# Mutating a minibinder against the Microbacterium LppP/LprE lipoprotein

Target, LppP/LprE lipoprotein (possibly a single domain): MPAPVQSSESPAPATGDVAALSQAQAWLDAANLPPGAVRTDTSSGSFTSYTGWPCGPYEELEGYWVIPDTTVVDAANWLIENPTADLVTTNYGPASEEWGPVDSATVGYIPAPDAQEGIVYTLAKKHGDVAVRAEVAAQTDTATCLPLPDGGMYGAPGQG

Starting binder: GEVTIIEMKMKGIPVRVIIETVEEDVFLVTIRDLETGKAYGFLAKRSEIVRKLIRYHERYILNR

Predicted starting complex, target first:
Amino acid sequence: MPAPVQSSESPAPATGDVAALSQAQAWLDAANLPPGAVRTDTSSGSFTSYTGWPCGPYEELEGYWVIPDTTVVDAANWLIENPTADLVTTNYGPASEEWGPVDSATVGYIPAPDAQEGIVYTLAKKHGDVAVRAEVAAQTDTATCLPLPDGGMYGAPGQG
Amino acid sequence: GEVTIIEMKMKGIPVRVIIETVEEDVFLVTIRDLETGKAYGFLAKRSEIVRKLIRYHERYILNR
Repeated sequence: MPAPVQSSESPAPATGDVAALSQAQAWLDAANLPPGAVRTDTSSGSFTSYTGWPCGPYEELEGYWVIPDTTVVDAANWLIENPTADLVTTNYGPASEEWGPVDSATVGYIPAPDAQEGIVYTLAKKHGDVAVRAEVAAQTDTATCLPLPDGGMYGAPGQG
Repeated sequence: GEVTIIEMKMKGIPVRVIIETVEEDVFLVTIRDLETGKAYGFLAKRSEIVRKLIRYHERYILNR
């Protein structure tokens, strides 16, 4: 009796959700912030952007900090130079004020080239400090990407 | 969802932008470089579409 071929249309398995949540928590726990950063329980209300994870199902977590007495550029460059866990940055070079003041920045980290999961830090100027949000997403083992209507590829997390 | 298609030049390079509504205030946006045929996509809230388009054009189309 030949085995049935068709089971690929099943919903994501529940065990994948647990593994994905554990991975997301591990990345959030590994978040590597500049010295003096203070973890906060809620955002300061200054984050209106979002990374947007096109490949799911995934488990998502967020974390928030304030870094005292710094600039967005200095904080971004610290994060670029100090990887989260063993992840690979999606940034292509240091942040700069060559073209004027920088009030916000993003720094992305992914587990492998072309991955659509990982951690994205968003940095926003807050008086004399910098507010930080980390958005973390970890895919289940059944994750697939939304089809792009004209073909092509997704940009790296943190590039918007 | 609903689809909008825009063809324009960005810094002298002809592009096609496709914006598809996925959810309330969530859009799947694709920018195609019409000279090379390569396309790049992202998710965005409405308020972020223009900023992300500029960022993607600079990173993936102008950048070599």

The structures and binding outcomes here are all computed predictions, with no laboratory measurements behind them.

## Round 1: V22I

V22I left predicted affinity about the same, so the starting binder remained the working design. Neither valine nor isoleucine at this position in the binder's second strand kept steady contact with the target.

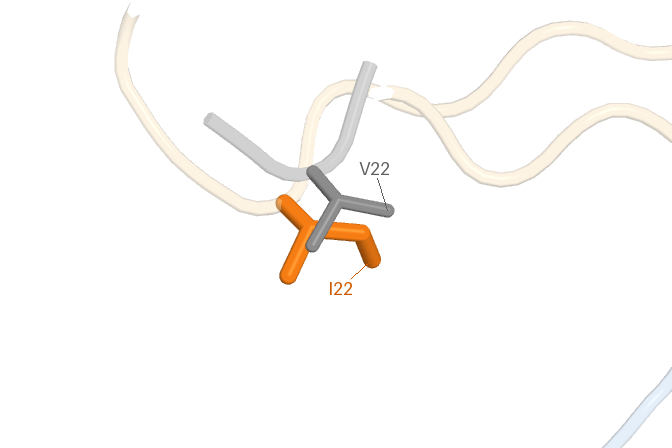
V22I, with the old side chain gray and the new one orange; target residues, otherwise blue, are too distant to appear. These views use one predicted model apiece and draw its polar contacts as dashes; the text counts only contacts that most of the models share.

## Round 2: T30V

With T30V, predicted affinity rose, and the mutation was kept. In the binder's third strand, Thr30 had only grazed target residues Leu148 to Gly151. Valine settled against the target's Leu148, Pro149 and Asp150, while binder Tyr56 gained contact with target Gln159. Valine has a methyl where threonine has a hydroxyl, which probably suited the nonpolar leucine and proline.

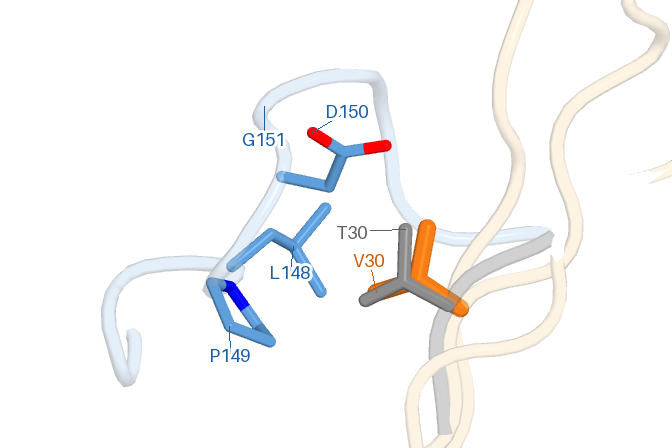
T30V beside target Leu148, Pro149, Asp150 and Gly151.

## Round 3: V22I

On the updated working design, V22I was predicted to be tolerated without benefit and was not kept. Again, neither side chain engaged the target consistently.

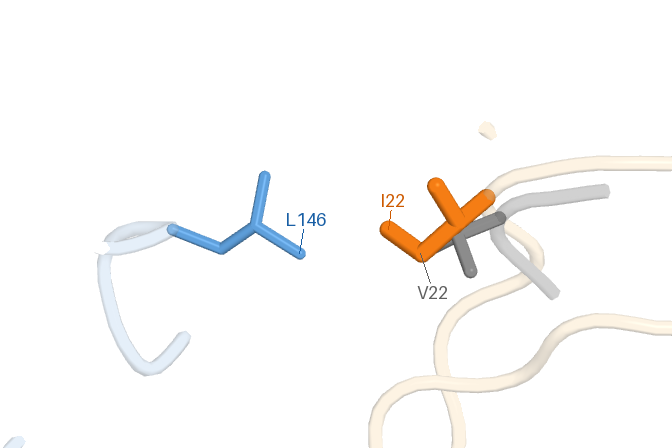
V22I with target Leu146.

## Round 4: I18E

I18E made a better predicted binder and joined the working design. Ile18, in the binder's second strand, had rested against target Pro149 and Asp150, whereas glutamate only skimmed Pro149. Binder Arg16 also lost its salt bridge to target Asp150, and binder Leu28 and Val30 lost contact with target Pro149 and Leu148, respectively. These losses do not explain the gain.

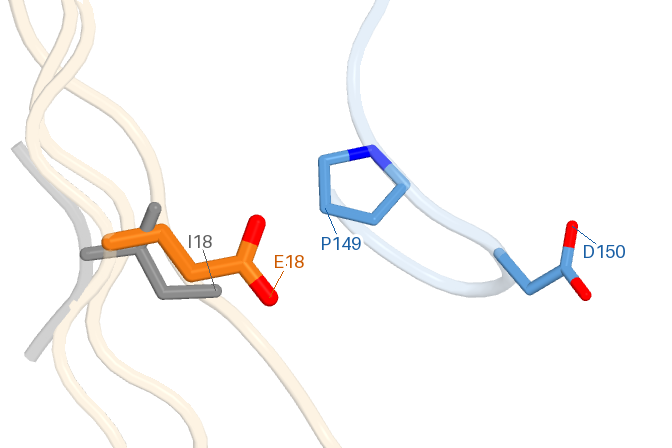
I18E near target Pro149 and Asp150.

## Round 5: L43N/R51S/R59F

L43N/R51S/R59F brought a large predicted loss and was dropped. In the binder's fourth strand, Leu43 had nestled against target Gly52, Pro54 and Leu146. From the binder's helix, Arg51 had hydrogen-bonded to the backbone of target Gly160, while Arg59 lay against target Tyr92 and bonded to Gln159. The variant could not be placed reliably on the target. Losing nonpolar surface or either arginine could have been responsible.

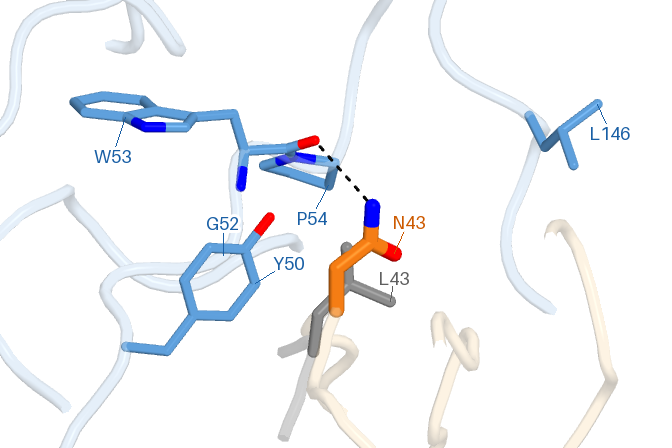
L43N among target Tyr50, Gly52, Trp53, Pro54 and Leu146.

## Round 6: K11N/R51E/R55E

Predicted affinity fell sharply with K11N/R51E/R55E, and the working design stood. The binder's loop residue Lys11 had made no lasting contact, but its Arg51 had bonded to target Gly160 and its Arg55 had brushed target Gln159 and Gly160. No dependable binding arrangement emerged. Two charge reversals near the end of the target chain are a plausible cause, though neither was tested alone.

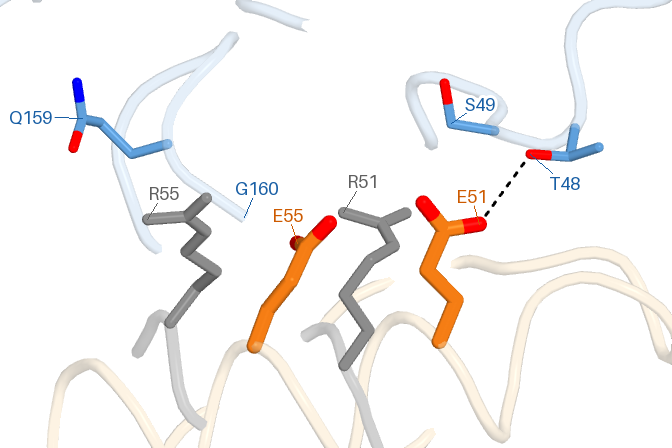
R51E and R55E with target Thr48, Ser49, Gln159 and Gly160.

## Round 7: V22I/E24P/K45R

V22I/E24P/K45R was predicted to be advantageous, and all three mutations were carried forward. Binder Ile22 now lightly met target Leu146, while binder loop position 24 still had no steady partner. Arg45, also in a binder loop, leaned on target Tyr50 as lysine had, although binder Glu48 stopped packing against that tyrosine. Proline may have stiffened its loop, or arginine's flat guanidinium group may have suited the aromatic ring. V22I alone had been neutral, but the credit cannot be assigned.

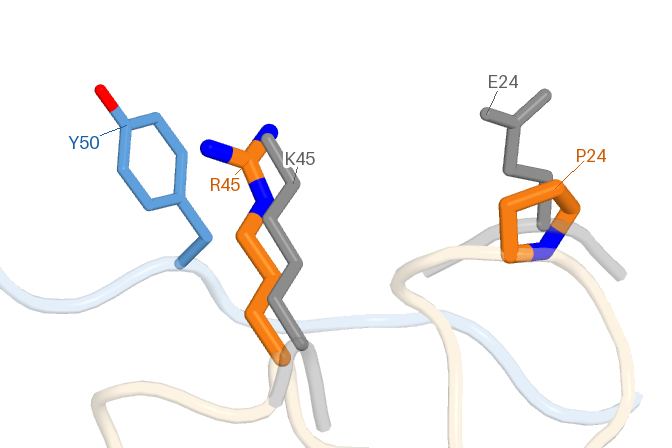
K45R and E24P with target Tyr50.

## Round 8: Y40I

Y40I gave an equally good predicted binder and was not adopted. Both side chains at this fourth-strand position lay against target Met153, suggesting that an aromatic ring was unnecessary there. Binder Arg32 gained a hydrogen bond to the backbone of target Pro149, and binder Arg55 gained contact with target Gly160, without net benefit.

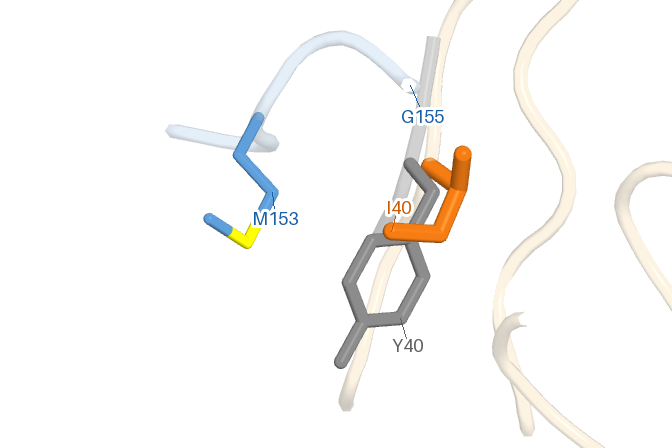
Y40I beside target Met153 and Gly155.

## Round 9: L43S/E48V/K52H

L43S/E48V/K52H was predicted to be severely damaging and was discarded. Binder Leu43 had covered target Gly52, Trp53 and Pro54. The binder's Glu48 and Lys52 had both hydrogen-bonded to the backbone of target Tyr50, with the lysine also bonding to target Thr51 and touching Gly160. The variant's placement was uncertain. Serine offers little nonpolar surface, valine's side chain cannot hydrogen-bond and histidine lacks lysine's reach, so each could have contributed.

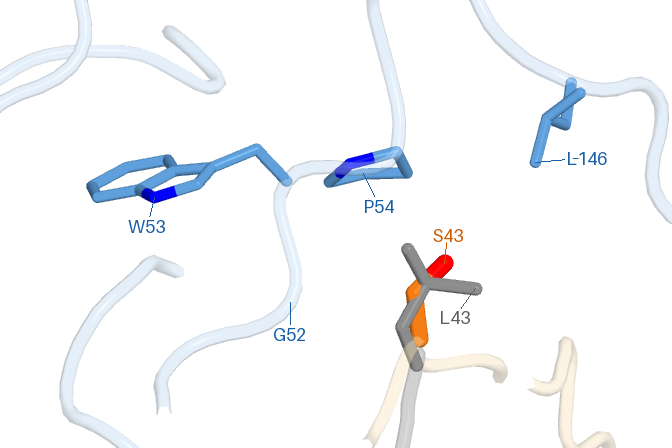
L43S facing target Gly52, Trp53, Pro54 and Leu146.

## Round 10: Y56W

Y56W produced a far poorer predicted binder and was set aside. In the binder's helix, Tyr56 had fitted against target Gly155 and Gln159 and hydrogen-bonded to the backbone of Ala156. Tryptophan kept the packing and reached target Gly160, but lost the bond. The larger ring apparently could not replace a well-placed hydroxyl.

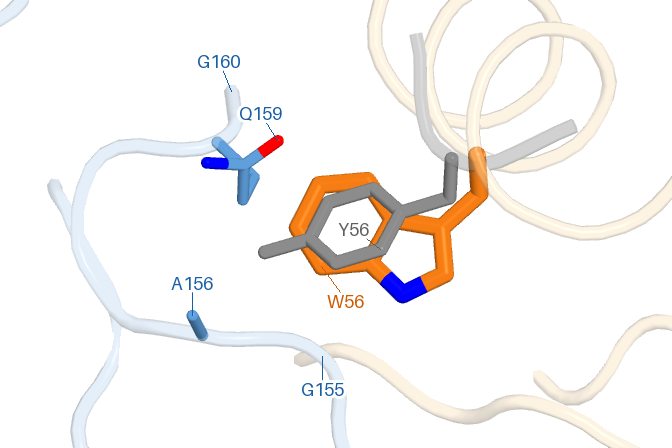
Y56W with target Gly155, Ala156, Gln159 and Gly160.

## Round 11: R16E

After R16E, predicted affinity fell, so arginine stayed. Neither residue at this second-strand position held a steady target contact, leaving the result unexplained by contacts. Repulsion from binder Glu18 or target Asp150 is one possibility.

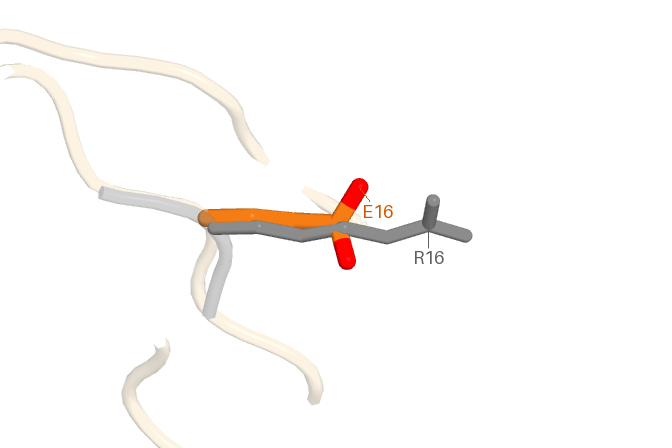
R16E, with no target residue near enough to draw.

## Round 12: F42Y/L43V/R55M

F42Y/L43V/R55M led to a steep predicted loss and was not retained. Position 42, in the binder's fourth strand, only skimmed target Tyr154 with either ring. Binder Val43 still met target Gly52 and Pro54 but missed Trp53. In the binder's helix, Met55 settled on target Gly160 while Tyr56 lost contact with target Gln159. Valine may have been too short, although its effect was not isolated.

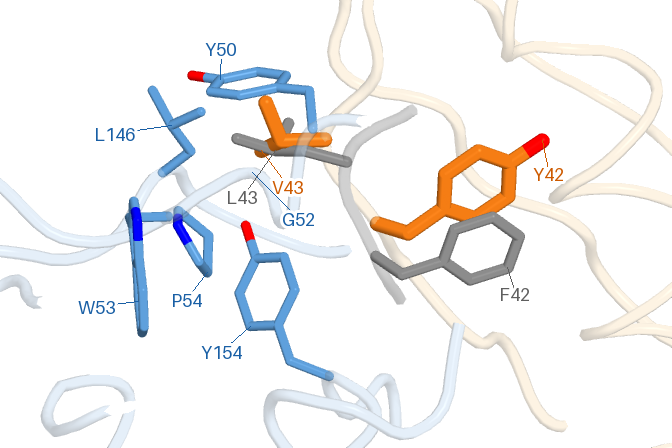
L43V and F42Y with target residues including Gly52, Trp53, Pro54 and Tyr154.

## Round 13: A39S/G41P/R45K

With A39S/G41P/R45K, predicted affinity fell steeply, leaving the working design unchanged. Binder Ala39 and Gly41 had joined the fourth strand to the target through backbone hydrogen bonds, both to Met153 and the glycine also to Gly155. The variant yielded no trustworthy complex. Proline lacks the amide hydrogen used in strand pairing, making G41P the likeliest culprit, but serine or the return to lysine beside target Tyr50 may also have mattered.

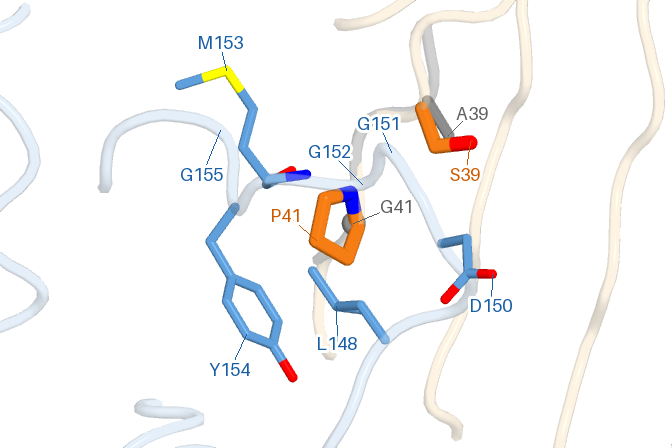
G41P and A39S, laid onto the earlier design's pose, beside target residues including Met153, Tyr154 and Gly155.

## Round 14: Y40I/R45F/R59T

Y40I/R45F/R59T made a much poorer predicted binder and was dropped. Binder Tyr40 had touched target Met153, and binder Arg45 had touched target Tyr50. Binder Arg59 had rested on target Tyr92 while hydrogen-bonding to Gln159 and the Thr90 backbone. How the variant would sit was unclear. Because Y40I alone was tolerated, suspicion fell on the two lost arginines.

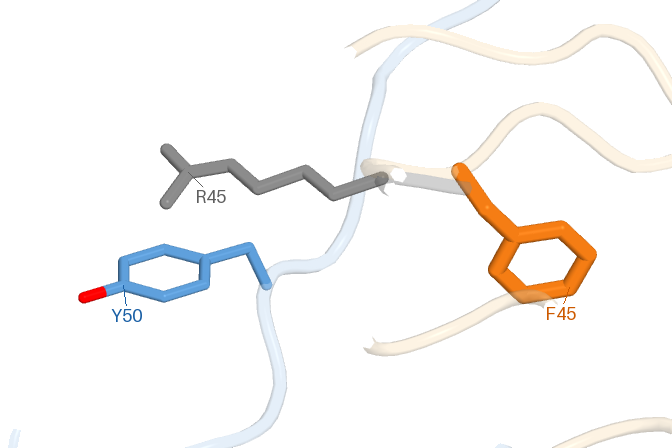
R45F, laid onto the earlier design's pose, beside target Tyr50.

## Round 15: R59E

R59E was predicted to be highly damaging and was not kept. Glutamate at this helix position still lay against target Tyr92 but bonded to neither Thr90 nor Gln159. Binder Arg55 and Tyr56 gained contact with target Gly160, and the tyrosine lost target Gln159. Glutamate is shorter than arginine and normally cannot donate hydrogen bonds, which probably cost it those links.

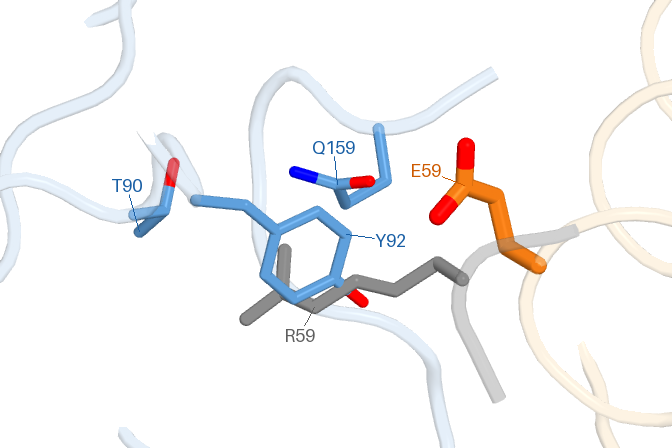
R59E with target Thr90, Tyr92 and Gln159.

## Round 16: R59N

R59N caused a large predicted loss, so the binder kept Arg59. Asparagine hydrogen-bonded to both the backbone and side chain of target Gln159 but gave up Thr90 and Tyr92. Binder Arg55 and Tyr56 again gained contact with target Gly160. Since a neutral residue also fared badly, the position seemed to need arginine's reach, its positive charge or both.

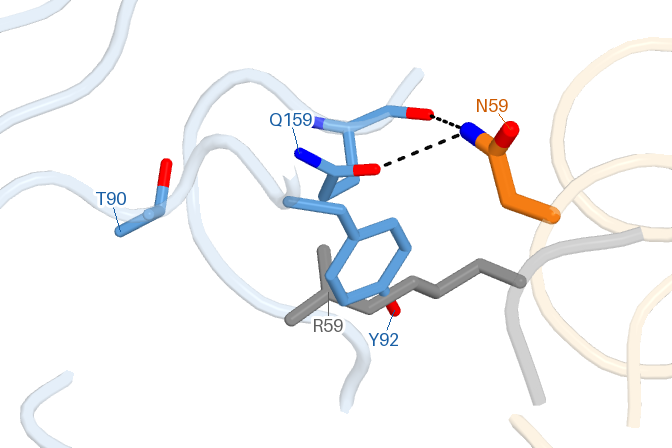
R59N near target Thr90, Tyr92 and Gln159.

## Round 17: E48K

E48K gave a poorer predicted binder and was left out. This binder loop residue traded its bond to the backbone of target Tyr50 for a bond to target Thr48 and packing against Thr48 and Ser49. Binder Arg51 also lost its bond to target Gly160. The new contacts apparently did not repay those surrendered.

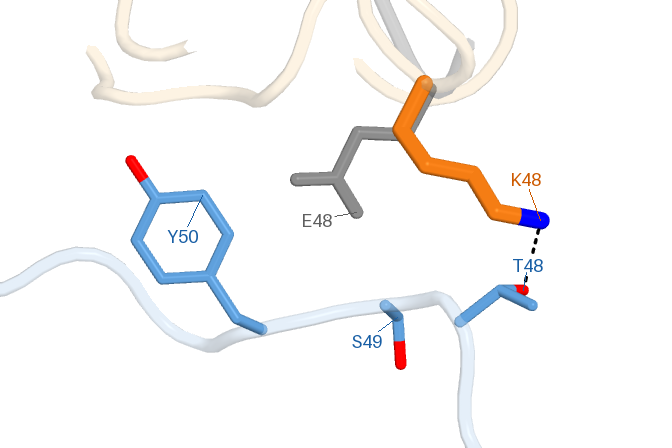
E48K beside target Thr48, Ser49 and Tyr50.

## Round 18: E48P/K52R/Y60F

Predicted affinity fell heavily with E48P/K52R/Y60F, which was discarded. Binder Pro48 lost the bond to target Tyr50. In the binder's helix, Arg52 kept target Tyr50 and Gly160 but lost Thr51, and Phe60 touched target Gly155 and Gln159 without tyrosine's bond to Ala156. Binder Arg51 lost its bond to target Gly160, while nearby packing shifted toward that glycine. Together, the missing bonds to the target backbone probably outweighed the new packing.

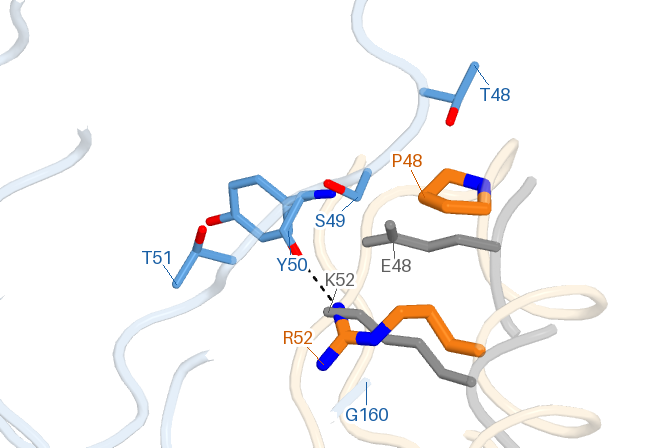
K52R and E48P with target Thr48, Ser49, Tyr50, Thr51 and Gly160.

## The final design

The best design came from round 7 and carried I18E/V22I/E24P/T30V/K45R. It was a far better predicted binder than the start, with a confidently modelled interface.

Final binder: GEVTIIEMKMKGIPVRVEIETIEPDVFLVVIRDLETGKAYGFLARRSEIVRKLIRYHERYILNR

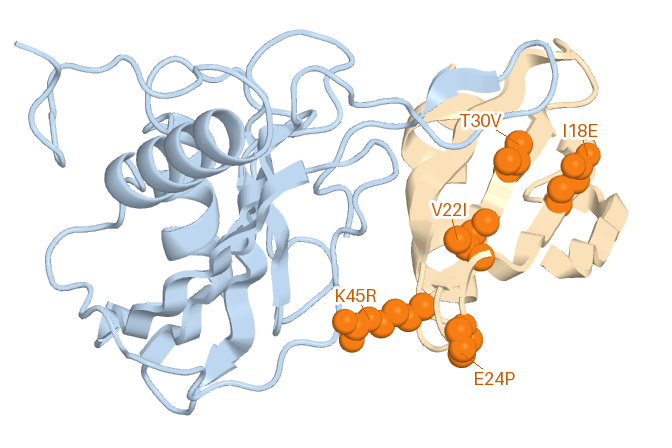
The final complex, with the target pale blue, the binder pale orange and side chains that differ from the start as orange spheres.

## What this target wants from a binder

The predictions favored a binder strand paired with target Met153 and Gly155 through binder Ala39 and Gly41, surrounded by nonpolar contacts. Binder Leu28 and Val30 met target Leu148, Tyr154 and Pro149, and binder Leu43 covered target Gly52 to Pro54. Tyrosine or isoleucine served at binder position 40. Glutamate was preferred at binder position 18 and arginine at 16, for unclear reasons.

Elsewhere, the favored binder side chains hydrogen-bonded to the target backbone: Arg32, Glu48, Arg51, Lys52, Tyr56, Arg59 and Tyr60. Binder Arg45 added contact with target Tyr50. Single mutations most clearly supported the binder's hydroxyl-bearing Tyr56 and long, positive Arg59, followed by its acidic Glu48.

The predictions argued against tryptophan at binder position 56, shorter side chains at 59 and charge reversal at 16 or 48. Proline at 41, smaller or polar residues at 43 and acids at 51 and 55 also looked unfavorable, though only combined mutations tested them.